Scientist: The target is a cytochrome oxidase c subunit VIb-domain-containing protein from Sordariomycetes, possibly one domain of it: MGVLGYFTTSPDDKRKEEVRTGAVAPDRSERKRCWEARDSYFRCLDKHDVIDSVTGEGKTIADRECAAENKVFEQDCATAWVTYFKKFRVAEYQKKKTLERLQKEGANSMSADSAAKR

The starting binder is this nanobody: QVQLVETGGGLVQPGGSLRLSCTASGFTFSNSDMHWVRQAPGKGLEWLSGIRSDDGITFYADSVKGRFTISRDNAKNTLYLQMNSLQPDDTAVYFCAKMDFPSPDSDDDYWGQGTQVTVSS

Structure prediction before any mutation:
Amino acid sequence: MGVLGYFTTSPDDKRKEEVRTGAVAPDRSERKRCWEARDSYFRCLDKHDVIDSVTGEGKTIADRECAAENKVFEQDCATAWVTYFKKFRVAEYQKKKTLERLQKEGANSMSADSAAKR
Amino acid sequence: QVQLVETGGGLVQPGGSLRLSCTASGFTFSNSDMHWVRQAPGKGLEWLSGIRSDDGITFYADSVKGRFTISRDNAKNTLYLQMNSLQPDDTAVYFCAKMDFPSPDSDDDYWGQGTQVTVSS
């Protein structure tokens, strides 16, 4: 896409809007740009200790501190997937918290060997 | 080639239920994260729900949480969406989608032709 970085009134601008709205599926290059924009937004959220950027206090902080990154994310990804990625982040964090709690509670007397059994 | 075929749509009254199915072929279904999205008349695509392949964790948009349930049957290469307490604003074309997140080697995201759900009294 960023041929890249070339965003005038070209066919690339039209294609980008079609991908954003879901009129067409993104190709591999467009997916890579979407992934990069997502990761940039998530790094910004990390800097501000925001996990949930969709609701509550986290949304307020994200909208204030990470607006530029979110704009690029929403431009480079299909709108439906932006919502999914933000929810995925919350679920991944909660999965990690749950695993950490279970390891502490069930594995306080267990060796590293049990942790390696994955 | 990847194929996703949605079935189970139809006309239901408000408060009703439907179960959508998505039959997959052309890829290893059990290794892929799967999703449901919809497009209401005159609106863009709305992501509704996802299910991860590696741990089976499910995700829901707030608009459908508690009413919709995603599930999969890897033996049948089939993804499901149980939709309860349907309301008129659930009227849309519903698509299943394959999106492996994060996958450096995925070719493209894929989705089916969609199945129409209409909720009207």

How does it sit on the target?

Colleague: All the structures and binding outcomes here are computed, not measured. Numbering runs sequentially along each chain, not by an antibody scheme.

The nanobody covers a mostly helical surface rich in aromatic residues. Its His35 in CDR1, Trp47 in the framework and Phe59 in CDR2 all rest against target Tyr84. From CDR3, Met99 meets target Trp81 and Phe85, while Phe101 lies among target Trp35, Arg38, Phe85 and Phe88. Salt bridges join binder Arg52, Asp55, Asp62 and Asp109 to target Glu92, Lys95, Lys87 and Arg31, respectively. This is our first working design.

Scientist: What does M99R do in CDR3?

Colleague: The mutant is predicted to bind more weakly. Methionine lies against target Trp81 and Phe85, whereas arginine leaves the nanobody without a reliable pose. Burying a charge among those rings is probably costly.

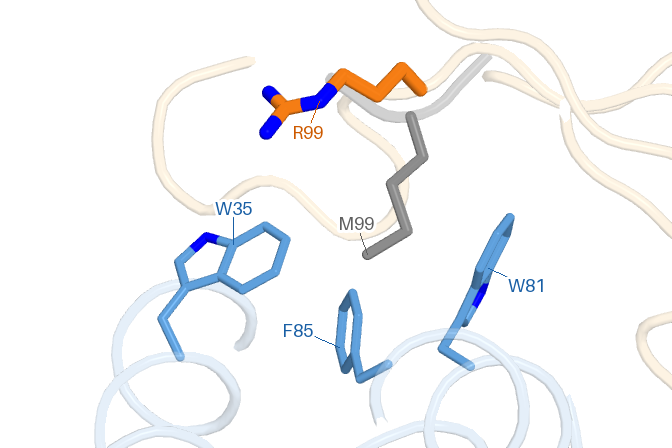
M99R overlaid on the earlier pose, with the old side chain gray, the new one orange, and target Trp35, Trp81 and Phe85 blue. In every panel, a dashed line is a polar contact in that particular model; only those that persist from model to model count as bonds in the text.

Scientist: And R52G, in CDR2?

Colleague: It ranks worse. Arginine leans on target Phe88 and pairs with target Glu92. Glycine has no side chain for either job, which may be why the mutant cannot be placed with confidence.

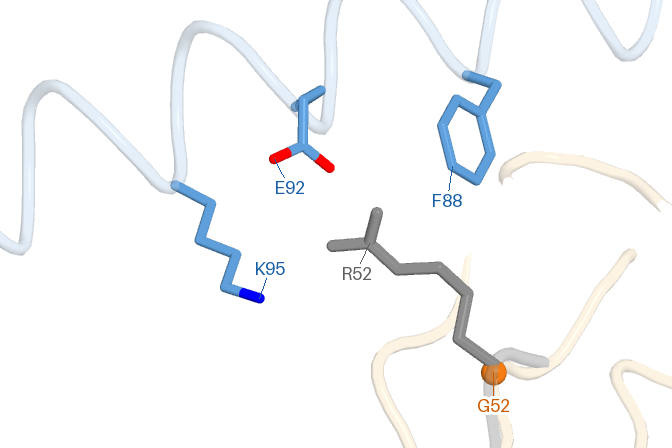
R52G overlaid on the earlier pose, near target Phe88, Glu92 and Lys95.

Scientist: What about F59R in the same loop?

Colleague: Predicted affinity is lower. Phenylalanine touches target Tyr84, Lys87, Phe88 and Ala91. The mutant's pose is uncertain, but a positive charge seems ill suited to a largely nonpolar patch bordered by lysine.

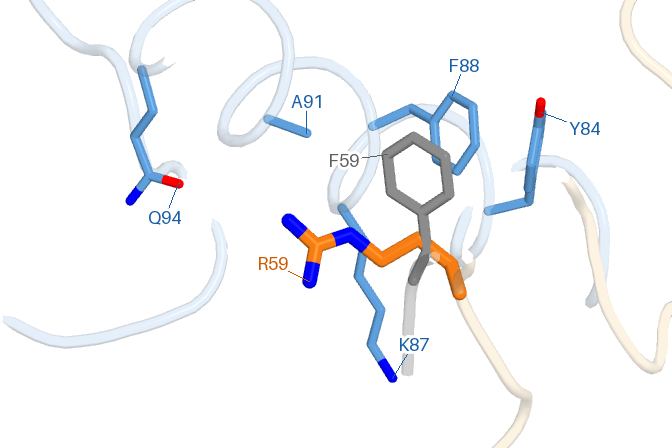
F59R beside target Tyr84, Lys87, Phe88, Ala91 and Gln94.

Scientist: Suppose M99R and F101L come together in CDR3.

Colleague: The pair is predicted to weaken binding. Both original side chains nestle among the target's aromatics, sharing its Phe85, and no dependable pose emerges without them. M99R already ranks worse alone, so leucine's effect is unknown.

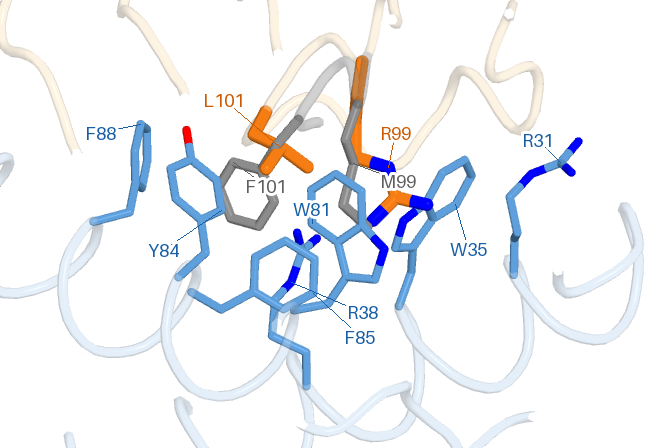
M99R and F101L among target Trp35, Arg38, Trp81, Phe85 and Phe88.

Scientist: How does H35Y fare in CDR1?

Colleague: It ranks worse, so the working design is still the original. Histidine fits against target Trp81 and Tyr84. The larger tyrosine may crowd them, though the mutant's placement is too uncertain to tell.

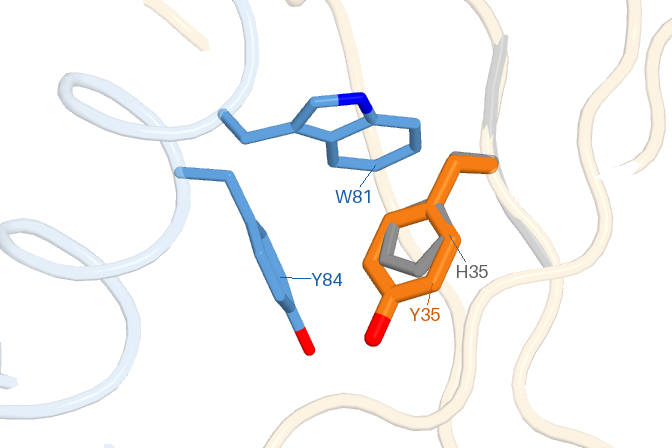
H35Y overlaid on the earlier pose, beside target Trp81 and Tyr84.

Scientist: What happens with P102K in CDR3?

Colleague: This mutant is predicted to bind more tightly and becomes the working design. Proline only grazes target Arg38, and lysine makes no lasting contact. Elsewhere, binder Pro104 now meets target Trp35, and binder Trp111 meets target Ala25. Removing proline's backbone constraint may let the loop settle differently.

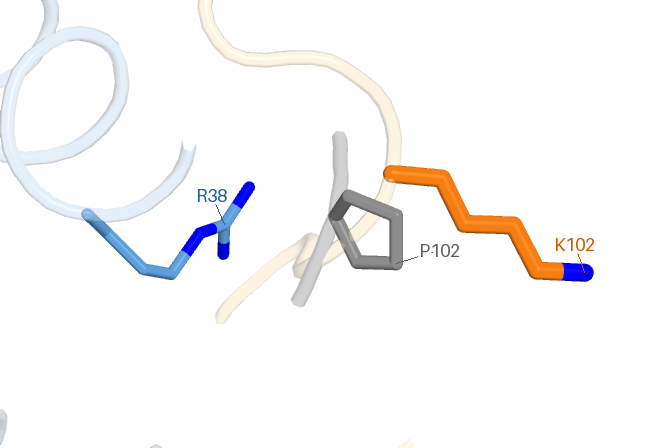
P102K near target Arg38.

Scientist: On that background, what does F59W do?

Colleague: Predicted affinity is far lower. Phenylalanine's fit against target Tyr84, Lys87, Phe88 and Ala91 gives way to an unresolved pose. Tryptophan is also aromatic, so its bulk is the likelier problem.

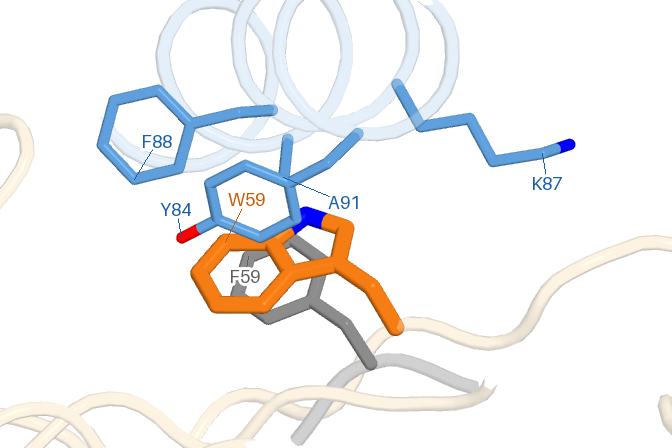
F59W with target Tyr84, Lys87, Phe88 and Ala91.

Scientist: And D55S in CDR2 combined with M99E?

Colleague: That ranks far worse. In the working design, Asp55 pairs with target Lys95, and Met99 touches target Trp35, Trp81, Tyr84 and Phe85. The mutant has no trustworthy pose. Serine cannot keep the salt bridge, and glutamate brings charge to an aromatic pocket, so either could be responsible.

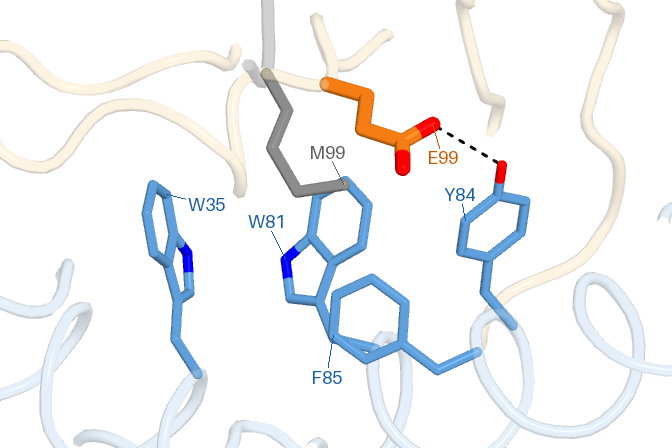
M99E among target Trp35, Trp81, Tyr84 and Phe85.

Scientist: What about two tyrosines in CDR3, F101Y and D109Y?

Colleague: Together they are predicted to strengthen binding, and both enter the working design. Binder Tyr101 keeps phenylalanine's contacts with target Arg38, Phe85 and Phe88, reaches target Phe42, and adds backbone hydrogen bonds with target Trp35 and Arg38. Binder Tyr109 trades a salt bridge to target Arg31 for packing against target Pro26, Arg31 and Trp81, plus a hydrogen bond to that tryptophan. Both look useful, but neither can be credited alone.

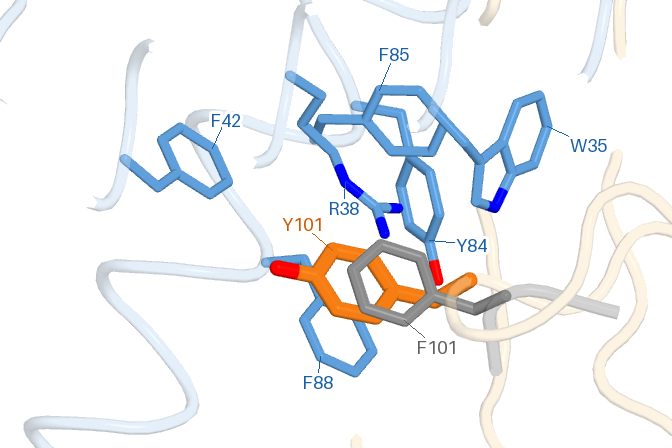
F101Y among target Trp35, Arg38, Phe42, Phe85 and Phe88.

Scientist: What if that position changes again, with Y101E?

Colleague: The mutant is predicted to bind more weakly. Glutamate retains target Phe85 and Phe88 and the backbone hydrogen bond with target Arg38. It loses the bond with target Trp35 and the packing against target Arg38 and Phe42, suggesting that a ring fills this site better.

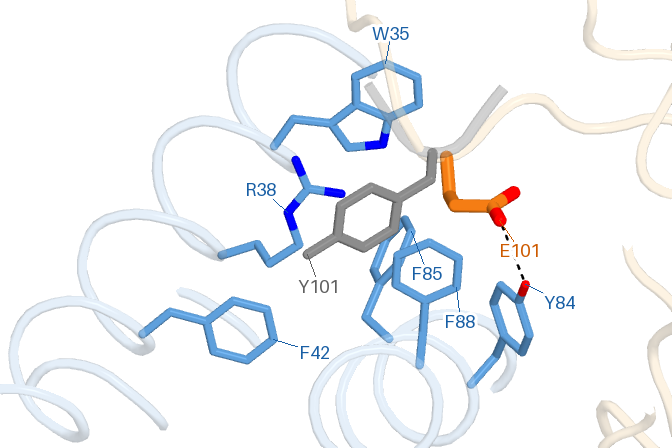
Y101E with target Trp35, Arg38, Phe42, Phe85 and Phe88.

Scientist: Back in CDR2, how does R52F do?

Colleague: It ranks far worse, with no convincing pose. Phenylalanine could in principle replace arginine's packing against target Phe88, but not its salt bridge to target Glu92. That points to the charge mattering.

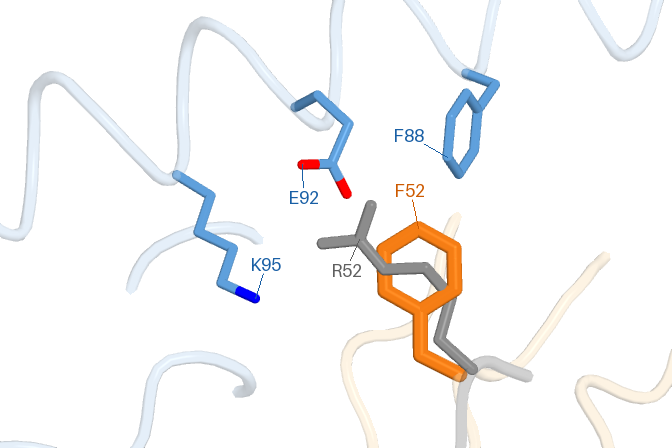
R52F near target Phe88, Glu92 and Lys95.

Scientist: And M99V with S106W, both in CDR3?

Colleague: Predicted affinity is much lower, and the binding geometry is unclear. Short, branched valine may not reach the aromatics that methionine touches. Binder Ser106 only brushes target Arg28 and Arg31, and tryptophan might not fit there. The two effects cannot be separated.

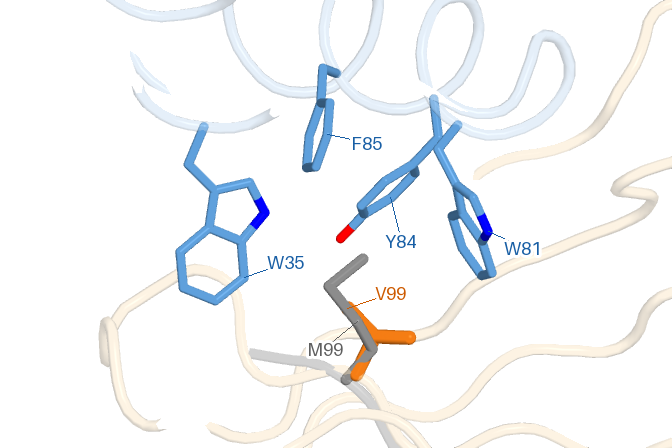
M99V among target Trp35, Trp81, Tyr84 and Phe85.

Scientist: What does P104E do in that loop?

Colleague: It ranks about the same, so proline stays. Proline lies against target Arg31, Lys32 and Trp35, with a backbone hydrogen bond to the arginine, while glutamate holds no stable contact. Its neighbours may compensate: binder Ser103 meets target Trp35, and binder Asp107 and Asp108 engage target Arg31.

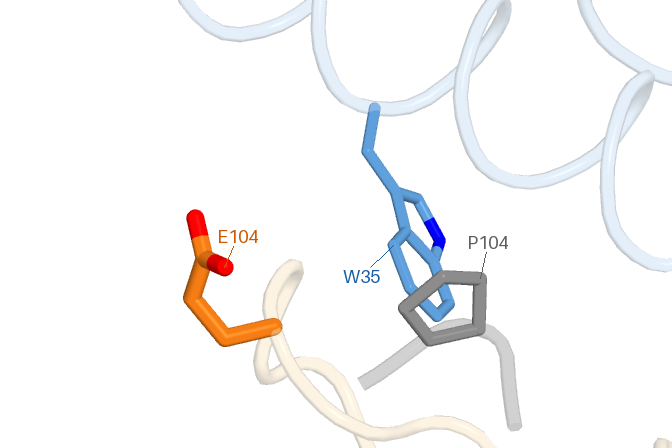
P104E near target Trp35, with the old binder overlaid on the new pose.

Scientist: How about Y101D together with S103F?

Colleague: This mutant is predicted to bind far more weakly. Of tyrosine's partners, aspartate keeps only target Phe85. Binder Ser103 skims target Trp35, and its replacement finds no steady partner. Binder Pro104 also loses target Arg31 and Lys32, although binder Asp107 gains a backbone hydrogen bond with that arginine. Losing the tyrosine ring plausibly hurts, but S103F may contribute.

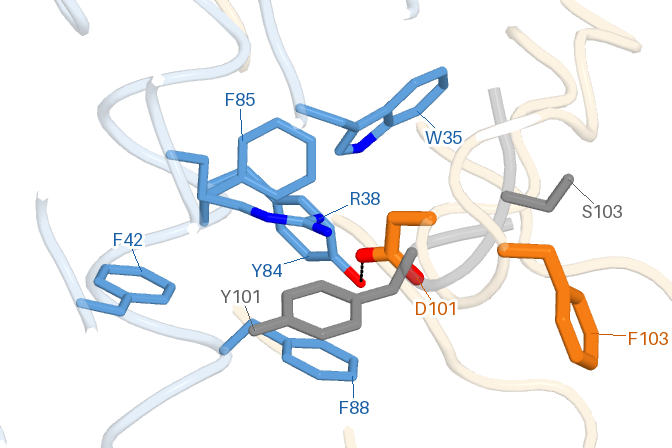
Y101D and S103F with target Trp35, Arg38, Phe42, Phe85 and Phe88.

Scientist: And K102S?

Colleague: Predicted affinity is essentially unchanged, and lysine stays. Either residue only grazes target Trp35. Binder Tyr110 gains contact with target Ala25 and Pro26, while binder Tyr109 loses target Trp81 and binder Trp111 loses target Ala25. The earlier gain here probably owes more to removing proline than to adding charge.

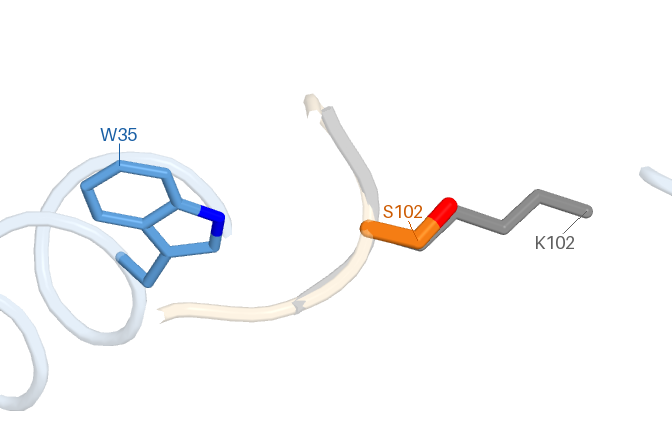
K102S near target Trp35.

Scientist: What comes of Y101K?

Colleague: It is predicted to weaken binding greatly. Lysine still touches target Phe85 and Phe88, but tyrosine's hydrogen bonds and other packing disappear, and binder Met99 loses target Trp35. Neither charge appears to substitute for the ring.

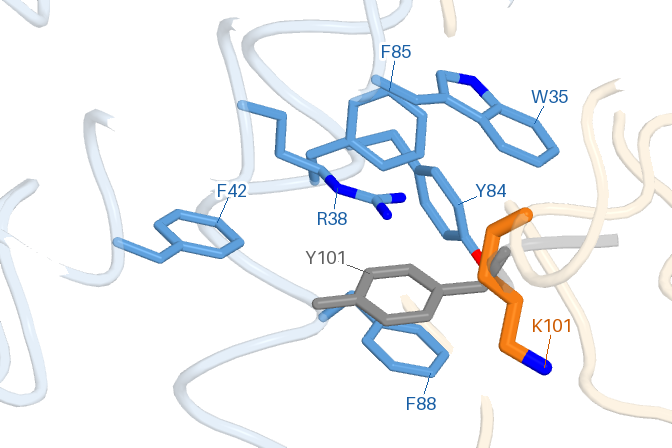
Y101K among target Trp35, Arg38, Phe42, Phe85 and Phe88.

Scientist: How does R52K compare?

Colleague: It ranks level with the working design, which keeps arginine. Both residues rest on target Phe88 and pair with target Glu92, despite the like charge of target Lys95 nearby. Set beside glycine and phenylalanine, this suggests that a long, positive side chain is what counts.

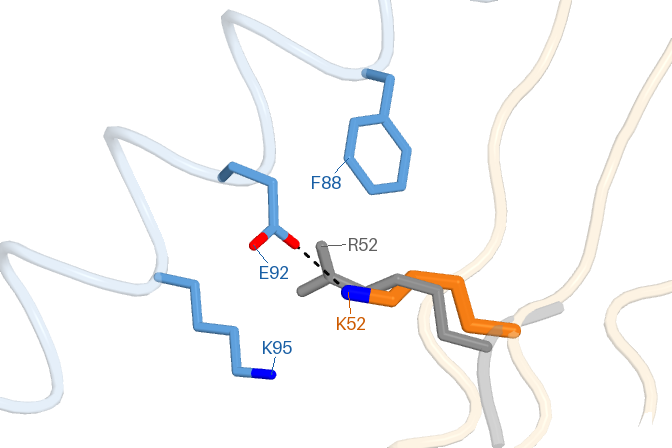
R52K beside target Phe88, Glu92 and Lys95.

Scientist: What about F59M?

Colleague: The mutant is predicted to bind far more tightly and becomes the working design. Methionine keeps target Tyr84, Phe88 and Ala91 but drops target Lys87, and binder Trp111 loses target Ala25. Those contacts do not explain the gain. Perhaps a flexible, nonpolar chain fits more comfortably than a rigid ring or a charged arginine.

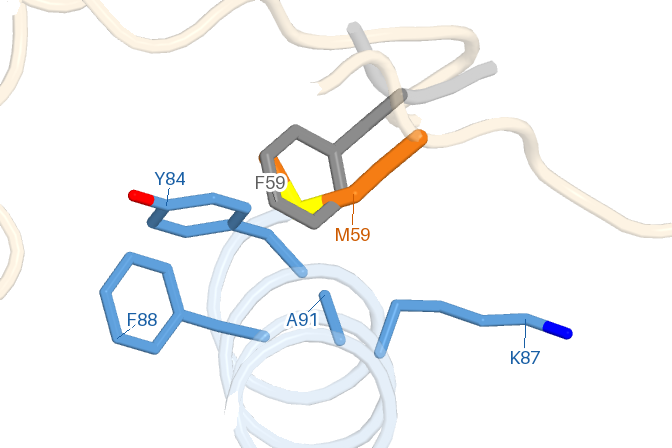
F59M with target Tyr84, Lys87, Phe88 and Ala91.

Scientist: And M99L?

Colleague: Predicted affinity stays about the same, so methionine remains. Both residues touch target Trp35, Trp81, Tyr84 and Phe85. The pocket seems to accept a nonpolar side chain of similar size, with or without sulfur.

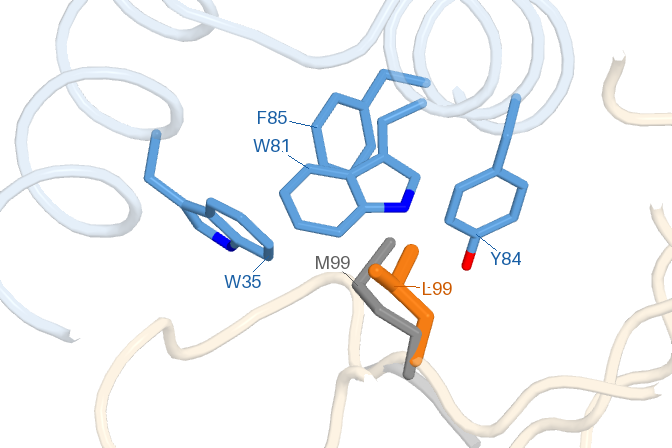
M99L among target Trp35, Trp81, Tyr84 and Phe85.

Scientist: Which design is best overall?

Colleague: The one carrying F59M, F101Y, P102K and D109Y. It ranks far better than the start, and its interface is predicted with confidence. Its sequence is: QVQLVETGGGLVQPGGSLRLSCTASGFTFSNSDMHWVRQAPGKGLEWLSGIRSDDGITMYADSVKGRFTISRDNAKNTLYLQMNSLQPDDTAVYFCAKMDYKSPDSDDYYWGQGTQVTVSS

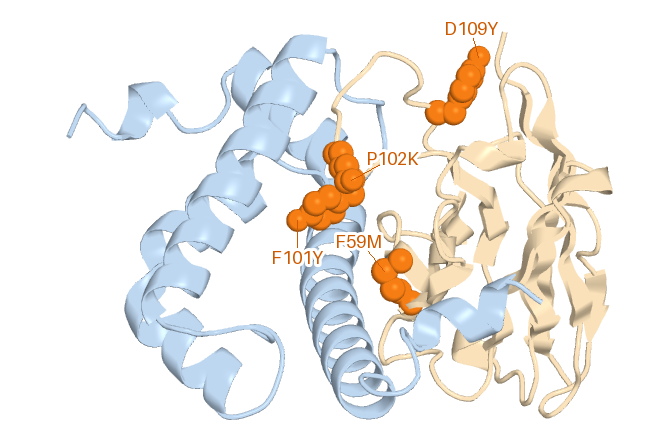
The whole final complex, with the target pale blue, the binder pale orange and side chains that differ from the start as orange spheres.

Scientist: So what does this target want from a binder?

Colleague: The predictions favor uncharged side chains of suitable size against its aromatic helical face. On the binder, that means methionine at 59, methionine or leucine at 99, and an aromatic ring at 101, supported by His35 and Trp47. Around that core, they favor arginine or lysine at 52 to pair with target Glu92. Binder Asp55 and Asp62 keep their salt bridges, though neither is tested alone.

In CDR3, lysine or serine at 102 is preferred to proline. Tyrosines at 101 and 109 are favored as a pair, although Tyr109 is not among the final model's main contacts.

The predictions argue against charge at 99 or 101, arginine or tryptophan at 59, tyrosine at 35, and losing the positive charge at 52.